# Mutating a minibinder against a Streptomyces DUF4352 protein

The target was a DUF4352 domain-containing protein from Streptomyces, possibly just one domain of the full protein. Its binding site centered on a short strand, flanked by loops rich in acidic residues.

Target sequence: MDTDEYGENPTVVTQLDVTVKSVEYVTPADIDTTNEPEHGQFARLTLTVKNVGRSPGDFSAYGMMKWESDDVAAQDASTLEELDGPDLNTTYKPGQAVTGSLVLDVGAKGGTVSYWGRITDSAPSLTIALPTS

The starting design was a 68-residue minibinder: LDLKKNISDGRVSFNILIHFKENVRKIIKEIKRELSDEGYRVVGVRIQRNYFFPGYLDVYGKARKKEQ

Structure prediction before any mutation:
């Protein structure tokens, strides 16, 4: 509380703020692809990413997303191509925001998707619970 | 573009290894252009990290021969 009023908030200085606008389970036809889910389900996440810090920051979901559930240990959630619409995977100057979509290959409806912004991270910087239906 | 291809029966499986900082959408467009010039339509592309080469991504997918 005090750091937000009188000083810089360390989590705000370098951080991207991610808002989940929607999660929708989609079929290959919905996204105009012949790719079939490798693990069982495609999920489209619509996110708003905003740089709330004071320096440029990158968001790149390519290769950085994992999915898990109570029954399934964390696995890579590969990204399907999506060339239309705003690209979430870019550099954000302070105050810049993008609202766009990602399509991920997940194991089932439900579970949790996590963002591992660096390969060496020991914990995800973001987790998103997926709807069970 | 160092695109690896396996071509059989009018089908192509392709893969390219790219650095994390490269523009993925641009690379996909270049893949589509190269395969289209060779007579193939890309029918799906996936992106996944490569665990043998940290800091790199696999961009891979399938293409099929264009209609006559």
């Amino acid at each position: 509380m005090d750091t937000d009023e009188y000083g810089e908030n360390p989590t705000v200085v370098t951080q991207l703020d991610v808002t989940v606008k929607s999660v929708e389970y989609v079929t290959p036809a919905d996204i105009d692809t012949t790719n079939e889910p490798e693990h069982g389900q495609f999920a489209r996440l619509t996110l708003t990413v905003k740089n709330v810090g004071r320096s440029p920051g990158d968001f790149s979901a390519y290769g950085m997303m994992k999915w898990e559930s109570d029954d399934v240990a964390a696995q890579d959630a590969s990204t399907l191509e999506e060339l239309d619409g705003p690209d979430l995977n870019t550099t954000y100057k302070p105050g810049q925001a993008v609202t766009g979509s990602l399509v991920l290959d997940v194991g089932a409806k439900g579970g949790t998707v996590s963002y591992w912004g660096r390969i060496t991270d020991s914990a995800p910087s973001l987790t998103i619970a997926l709807p069970t239906s | 573009l160092d695109l690896k291809k396996n071509i059989s029966d009018g089908r192509v499986s392709f893969n390219i290894l790219i650095h994390f900082k490269e523009n993925v959408r641009k690379i996909i467009k270049e893949i589509k252009r190269e395969l289209s010039d060779e007579g193939y339509r890309v029918v799906g592309v996936r992106i996944q990290r490569n665990y043998f080469f940290p800091g790199y991504l696999d961009v891979y997918g399938k293409a099929r021969k264009k209609e006559q």

All structures and outcomes here were computed, not measured. Each round mutated the best design so far, called the reference, and was compared with it. Mutations always refer to the binder.

1. R25W, in the first helix, was predicted to be unfavorable for binding. The arginine had formed a salt bridge with the target's D87 and hydrogen bonds to the backbone of its E82, L83, G85 and P86. Tryptophan instead lay against target D58, S60, Y62, N89 and T90, and the pose shifted. That acidic loop probably suited a flexible, positive hydrogen-bond donor better than a rigid ring.

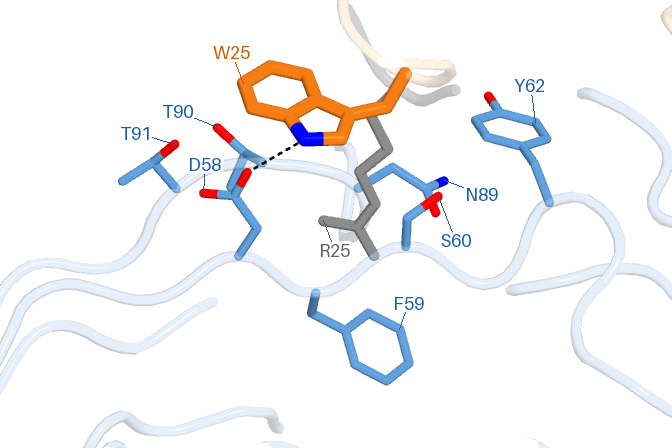
R25W near target D58, Y62 and N89, with the old binder laid onto the new pose, the old side chain gray, the new one orange and target residues blue. In every panel, a dashed line is a polar contact in that particular model; a bond that most other predictions lack is treated as absent in the text.

2. With V45Y and R46V in the third strand, the design bound worse than the reference in the model. Position 45 lost its backbone-to-backbone bond with the target's E81, although tyrosine still touched that residue. R46 had reached target E36, E38, S78, L80 and D105, whereas valine only grazed the surface. Either loss could have mattered.

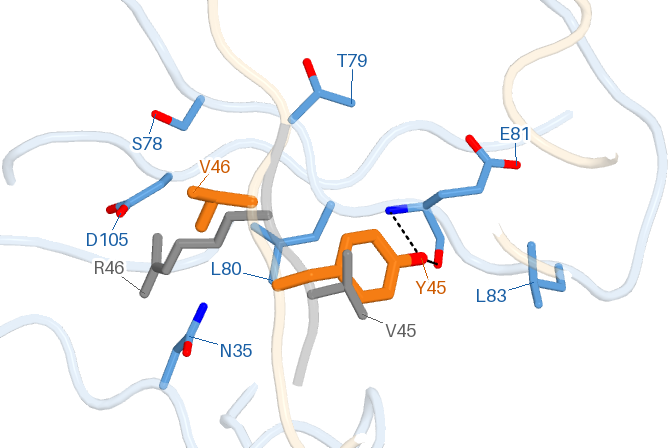
R46V and V45Y beside target N35, L80, E81 and D105.

3. Y60F, in the fourth strand, was expected to bind better and became the reference. Tyrosine had only brushed the target's E38, and phenylalanine made no lasting contact. Elsewhere, binder R46 gained packing on target S78 while binder F20 left target M64. These small shifts did not clearly explain the gain.

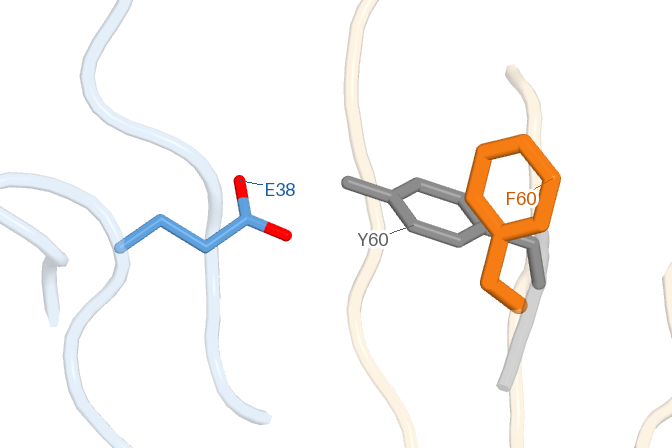
Y60F near target E38.

4. G44A with L57F made the modelled binder far less sticky. Alanine, in the loop before the third strand, made only slight contact with target T33 through N35. Phenylalanine extended leucine's packing on target Y62 to G63 and M64. The contacts did not account for the drop, though added bulk at either position might have strained the fit.

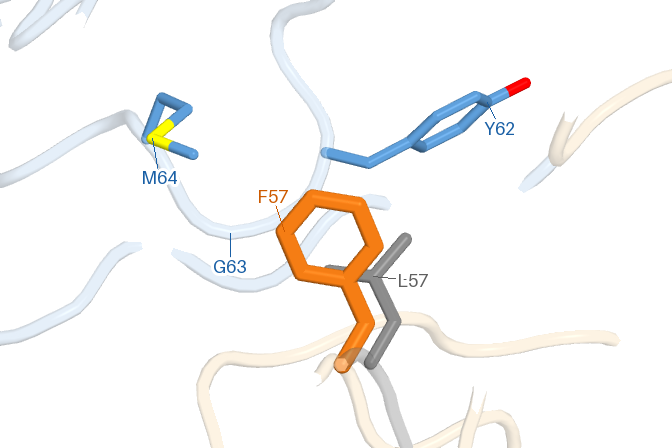
L57F beside target Y62, G63 and M64.

5. Applied to the reference, I47S strongly disfavored predicted binding. Isoleucine, in the third strand, had packed on the target's Y62 and E81 and paired its backbone with T79. Serine lost all of this, suggesting that a nonpolar side chain here helped hold the two strands together.

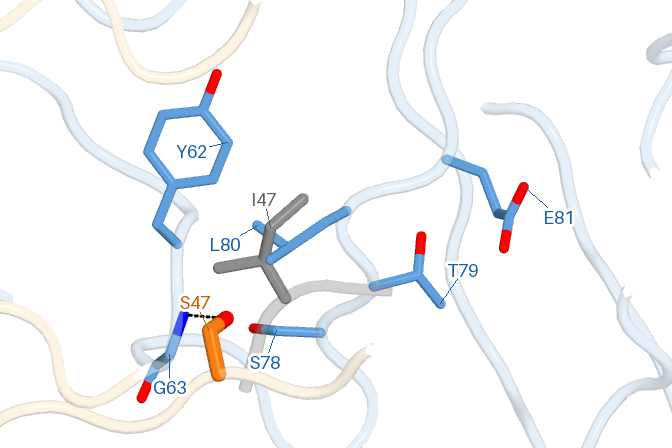
I47S among target Y62, T79 and E81.

6. V43K with R46M was computed to be favorable for binding, and both were carried forward. Lysine kept the loop's backbone bonds to the target's T33 and T34 and added a salt bridge to D32. Methionine gave up arginine's salt bridges to target E38 and D105 but packed on N35, F42, S78, T79 and L80. That partly nonpolar patch apparently did not require a charge, though neither mutation could be credited alone.

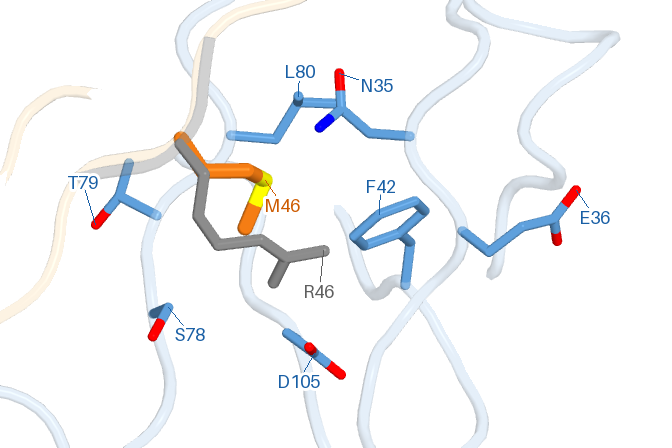
R46M among target N35, F42, L80 and D105.

7. R25F bound far worse than the reference in the prediction. Arginine had been making a salt bridge to the target's E81 and a hydrogen bond to the G85 backbone, and phenylalanine could do neither. Like tryptophan, it settled against target D58, Y62, N89 and T90, away from the acidic loop.

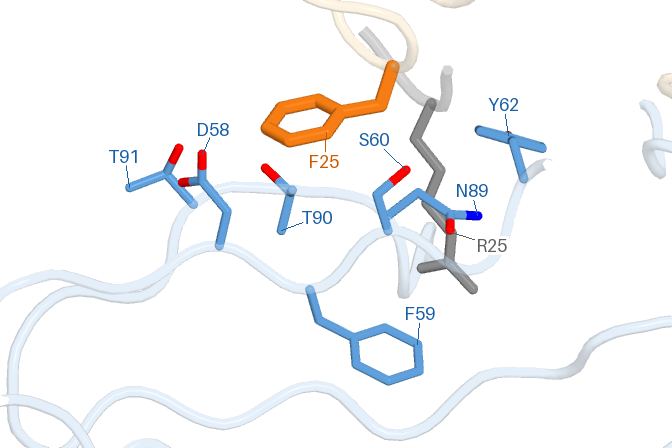
R25F near target D58, Y62 and N89, with the old binder laid onto the new pose.

8. Together, R25M, R49Y and Y51M were expected to bind worse. Methionine at 25 still packed on the target's E81 and L83 but lacked arginine's polar bonds. Tyrosine at 49, in the third strand, kept the packing on target G63 and I119, while methionine at 51, in the following loop, lost the hold on target D76. The missing polar contacts were plausible causes.

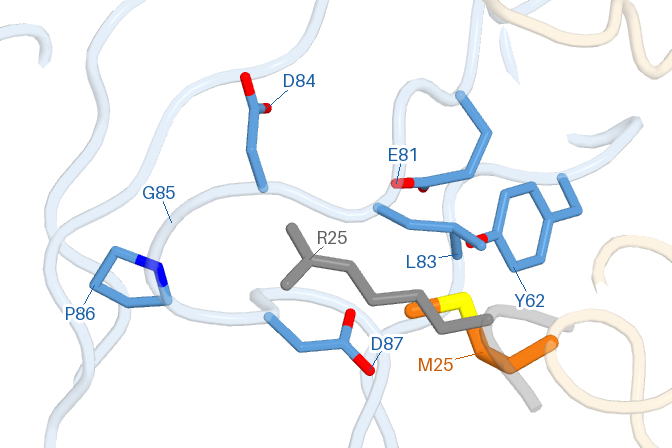
R25M beside target E81, L83, G85 and D87.

9. F20K with K32N left the binder far less sticky in the model. Loop residue 20 stopped packing on the target's M64, and the shorter asparagine at 32, in the first helix, nearly lost touch with target L83. Both removed nonpolar contact, but their effects could not be separated here.

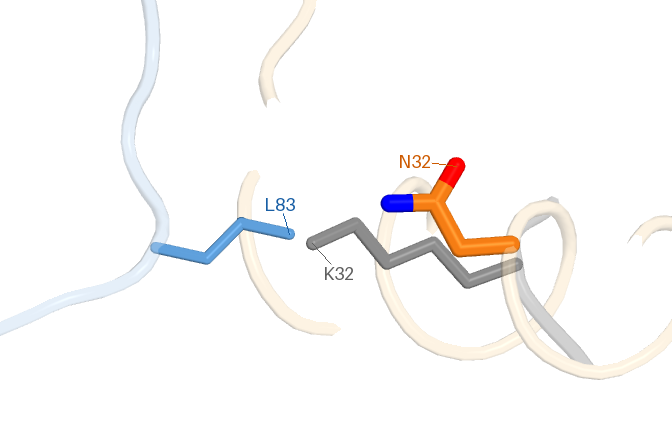
K32N near target L83.

10. K43E was roughly binding-neutral in the prediction, and lysine stayed. Glutamate lost the salt bridge to the target's D32, but kept the backbone bonds to T33 and T34 and added a hydrogen bond to T34. Tolerance of a reversed charge suggested that this salt bridge was dispensable.

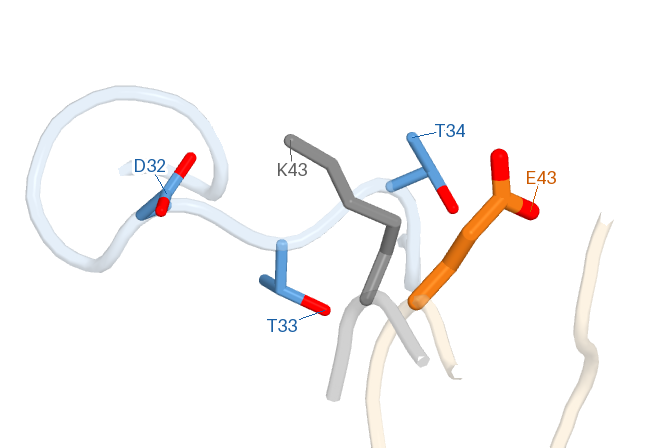
K43E beside target D32, T33 and T34.

11. G44V, Q48L and L57F were predicted to be highly unfavorable. No reliable binding arrangement emerged, so the new contacts were unknown. Previously, G44 had sat close to the target's T33, N35 and L80, Q48 had hydrogen-bonded to its S78, and L57 had packed on its Y62. As in round 4, a larger residue at 44 came together with L57F, leaving both suspect.

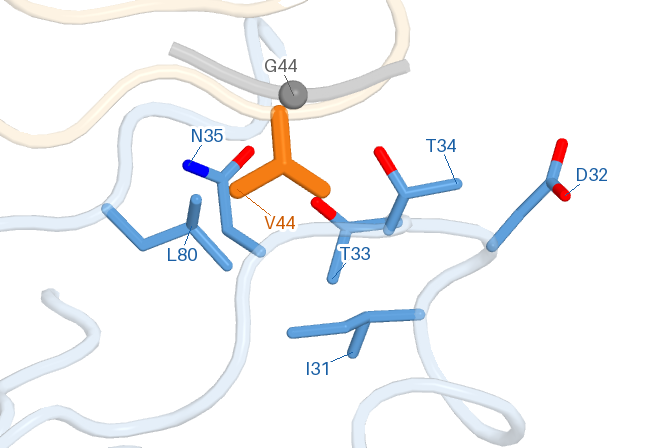
G44V near target T33, N35 and L80, with the variant laid onto the earlier design's pose.

12. F20V bound about as well as the reference in the model and was not kept. Valine lost phenylalanine's packing on the target's M64 at no evident cost. That made the same lost contact an unlikely explanation for round 9.

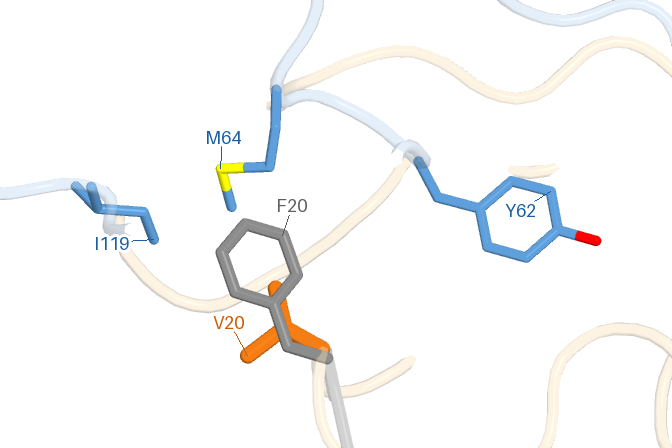
F20V near target Y62, M64 and I119.

13. K32M, V45L and R49F were expected to bind worse than the reference. Position 32 still packed on the target's L83, 45 still paired with its E81, and 49 still lay on its G63 and I119. The contacts offered no explanation, although removing two positive charges near an acidic surface may have contributed.

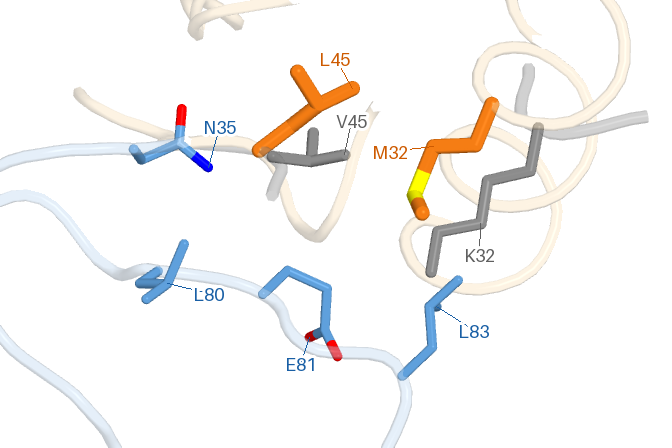
V45L and K32M beside target L80, E81 and L83.

14. F20K, M46F and F60Y made the modelled binder stickier, and all three entered the reference. Phenylalanine at 46 packed on the target's N35, E38, F42, L80 and D105, plausibly filling that patch well. Tyrosine, restored at 60, now hydrogen-bonded to target E38, so its value may have depended on its neighbors. Lysine at 20 made no lasting contact. No single mutation could take the credit, but F20K was clearly tolerable here, which shifted suspicion for round 9 toward K32N.

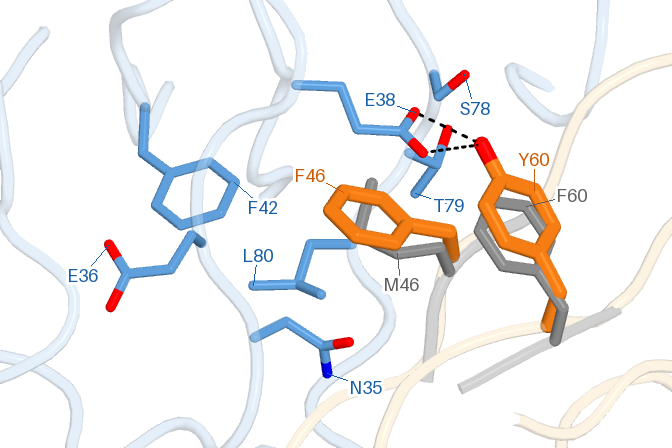
M46F and F60Y among target N35, E38, F42 and L80.

15. Applied to the new reference, I47V left predicted binding about the same, and isoleucine stayed. Valine lost packing on the target's E81 but kept Y62 and the backbone pairing with T79. Set beside the serine result, this suggested that a branched nonpolar side chain mattered more than its exact length.

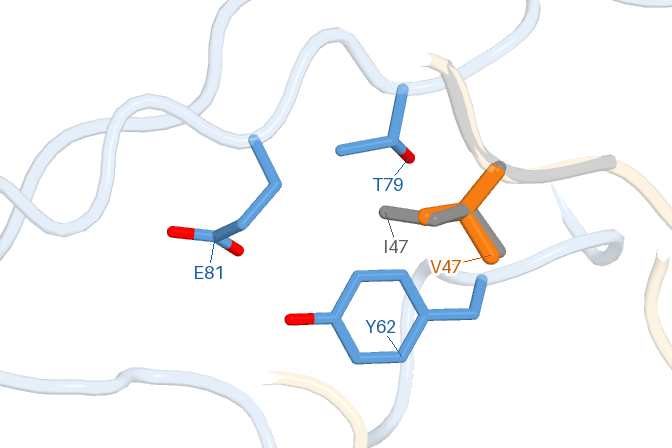
I47V among target Y62, T79 and E81.

16. L57M, in the fourth strand, was computed to be about neutral and was not adopted. Methionine packed on the target's Y62 as leucine had, so either aliphatic side chain seemed adequate against that ring.

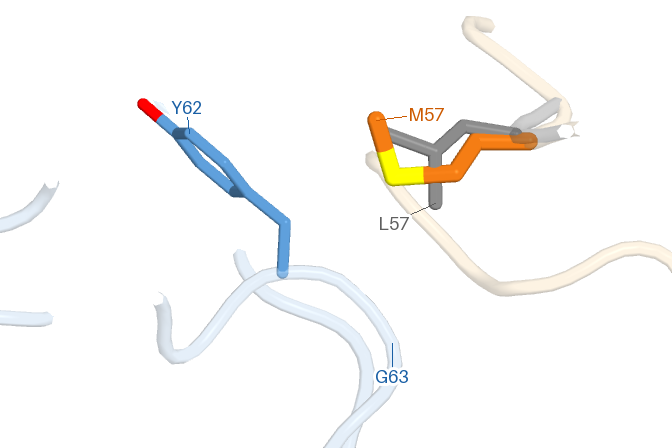
L57M beside target Y62 and G63.

17. R49K bound about as well as the reference in the prediction, and arginine remained. Lysine kept the charge and the packing on the target's G63 but lost the hydrogen bond to its backbone. That bond apparently contributed little.

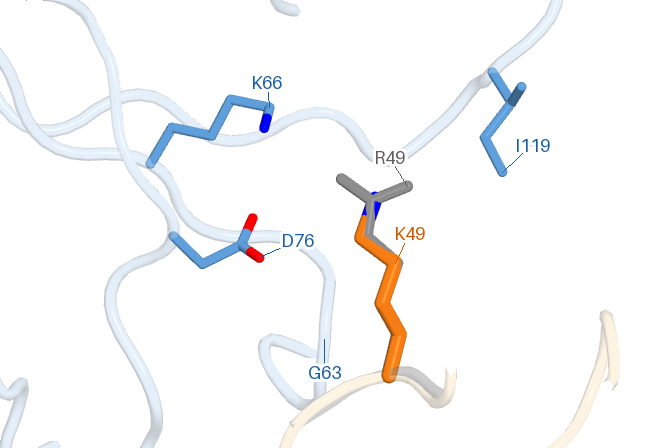
R49K near target G63, K66, D76 and I119.

18. R25L, K32L and G44Y were expected to bind far worse, and the model found no dependable placement for the binder. In the reference, R25 had gripped the target's acidic loop, K32 had grazed its L83, and the G44 backbone had hydrogen-bonded to its N35. Losing the arginine or crowding the glycine position could each have been responsible.

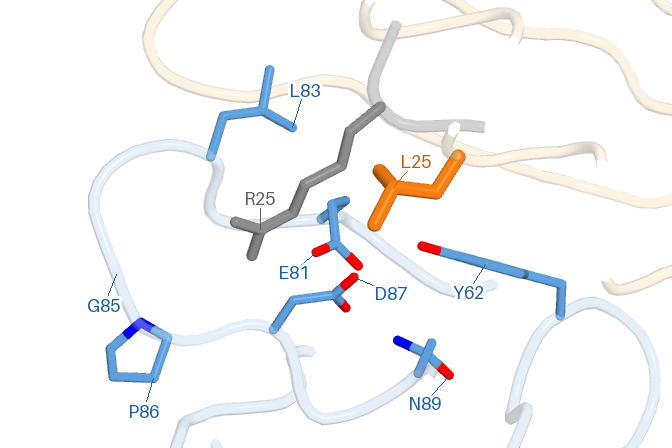
R25L near target E81, L83 and D87.

19. K43D made the modelled binder less sticky. Lysine had by now formed salt bridges with the target's E82 and D84 and paired its backbone with T34. Aspartate lost these, despite making other hydrogen bonds to target T33, T34 and N35. Since glutamate had been tolerated in an earlier reference, charge alone was an incomplete explanation. The shorter side chain or the changed surroundings may have mattered.

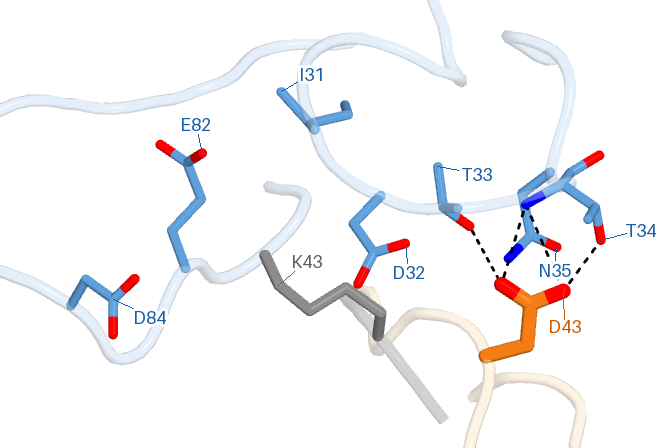
K43D among target D32, T33, T34, E82 and D84.

The best design overall came from round 14 and was predicted to bind far better than the start, with a confidently modelled interface. Its net mutations were F20K, V43K and R46F.

Final sequence: LDLKKNISDGRVSFNILIHKKENVRKIIKEIKRELSDEGYRVKGVFIQRNYFFPGYLDVYGKARKKEQ

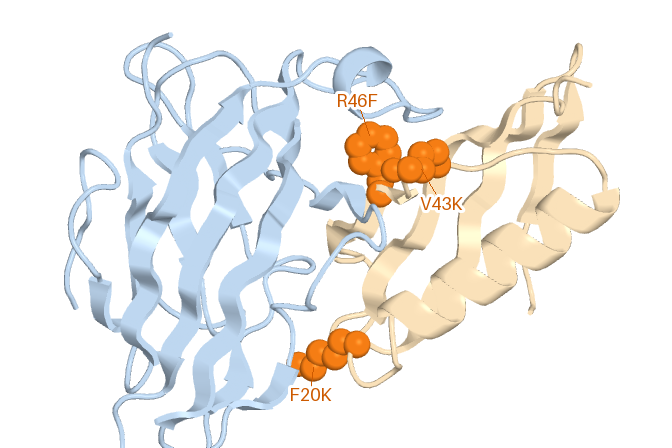
The final complex, with the target pale blue, the binder pale orange and side chains that differ from the start as orange spheres.

The predictions favored a binder whose third strand paired with the target's T79 and E81 through positions 47 and 45, with isoleucine or valine at 47 rather than serine. Target Y62 was covered by nonpolar binder residues at 24, 47 and 57, where leucine and methionine both served. Binder R25 held the acidic stretch from target E81 to D87, and every design that replaced it fared worse.

The better designs also put methionine or phenylalanine at 46, against target F42 and L80, and lysine at 43, with its backbone bonded to target T33 and T34. These gains came only in combinations, as did the benefit of tyrosine at 60 beside target E38. Position 49 accepted either positive residue, and position 20 needed no target contact.

The clearest things to avoid, by these predictions, were aromatics at 25, serine at 47 and aspartate at 43. Replacing G44 or K32, or putting phenylalanine at 57, also looked risky, although none of those mutations was tested alone.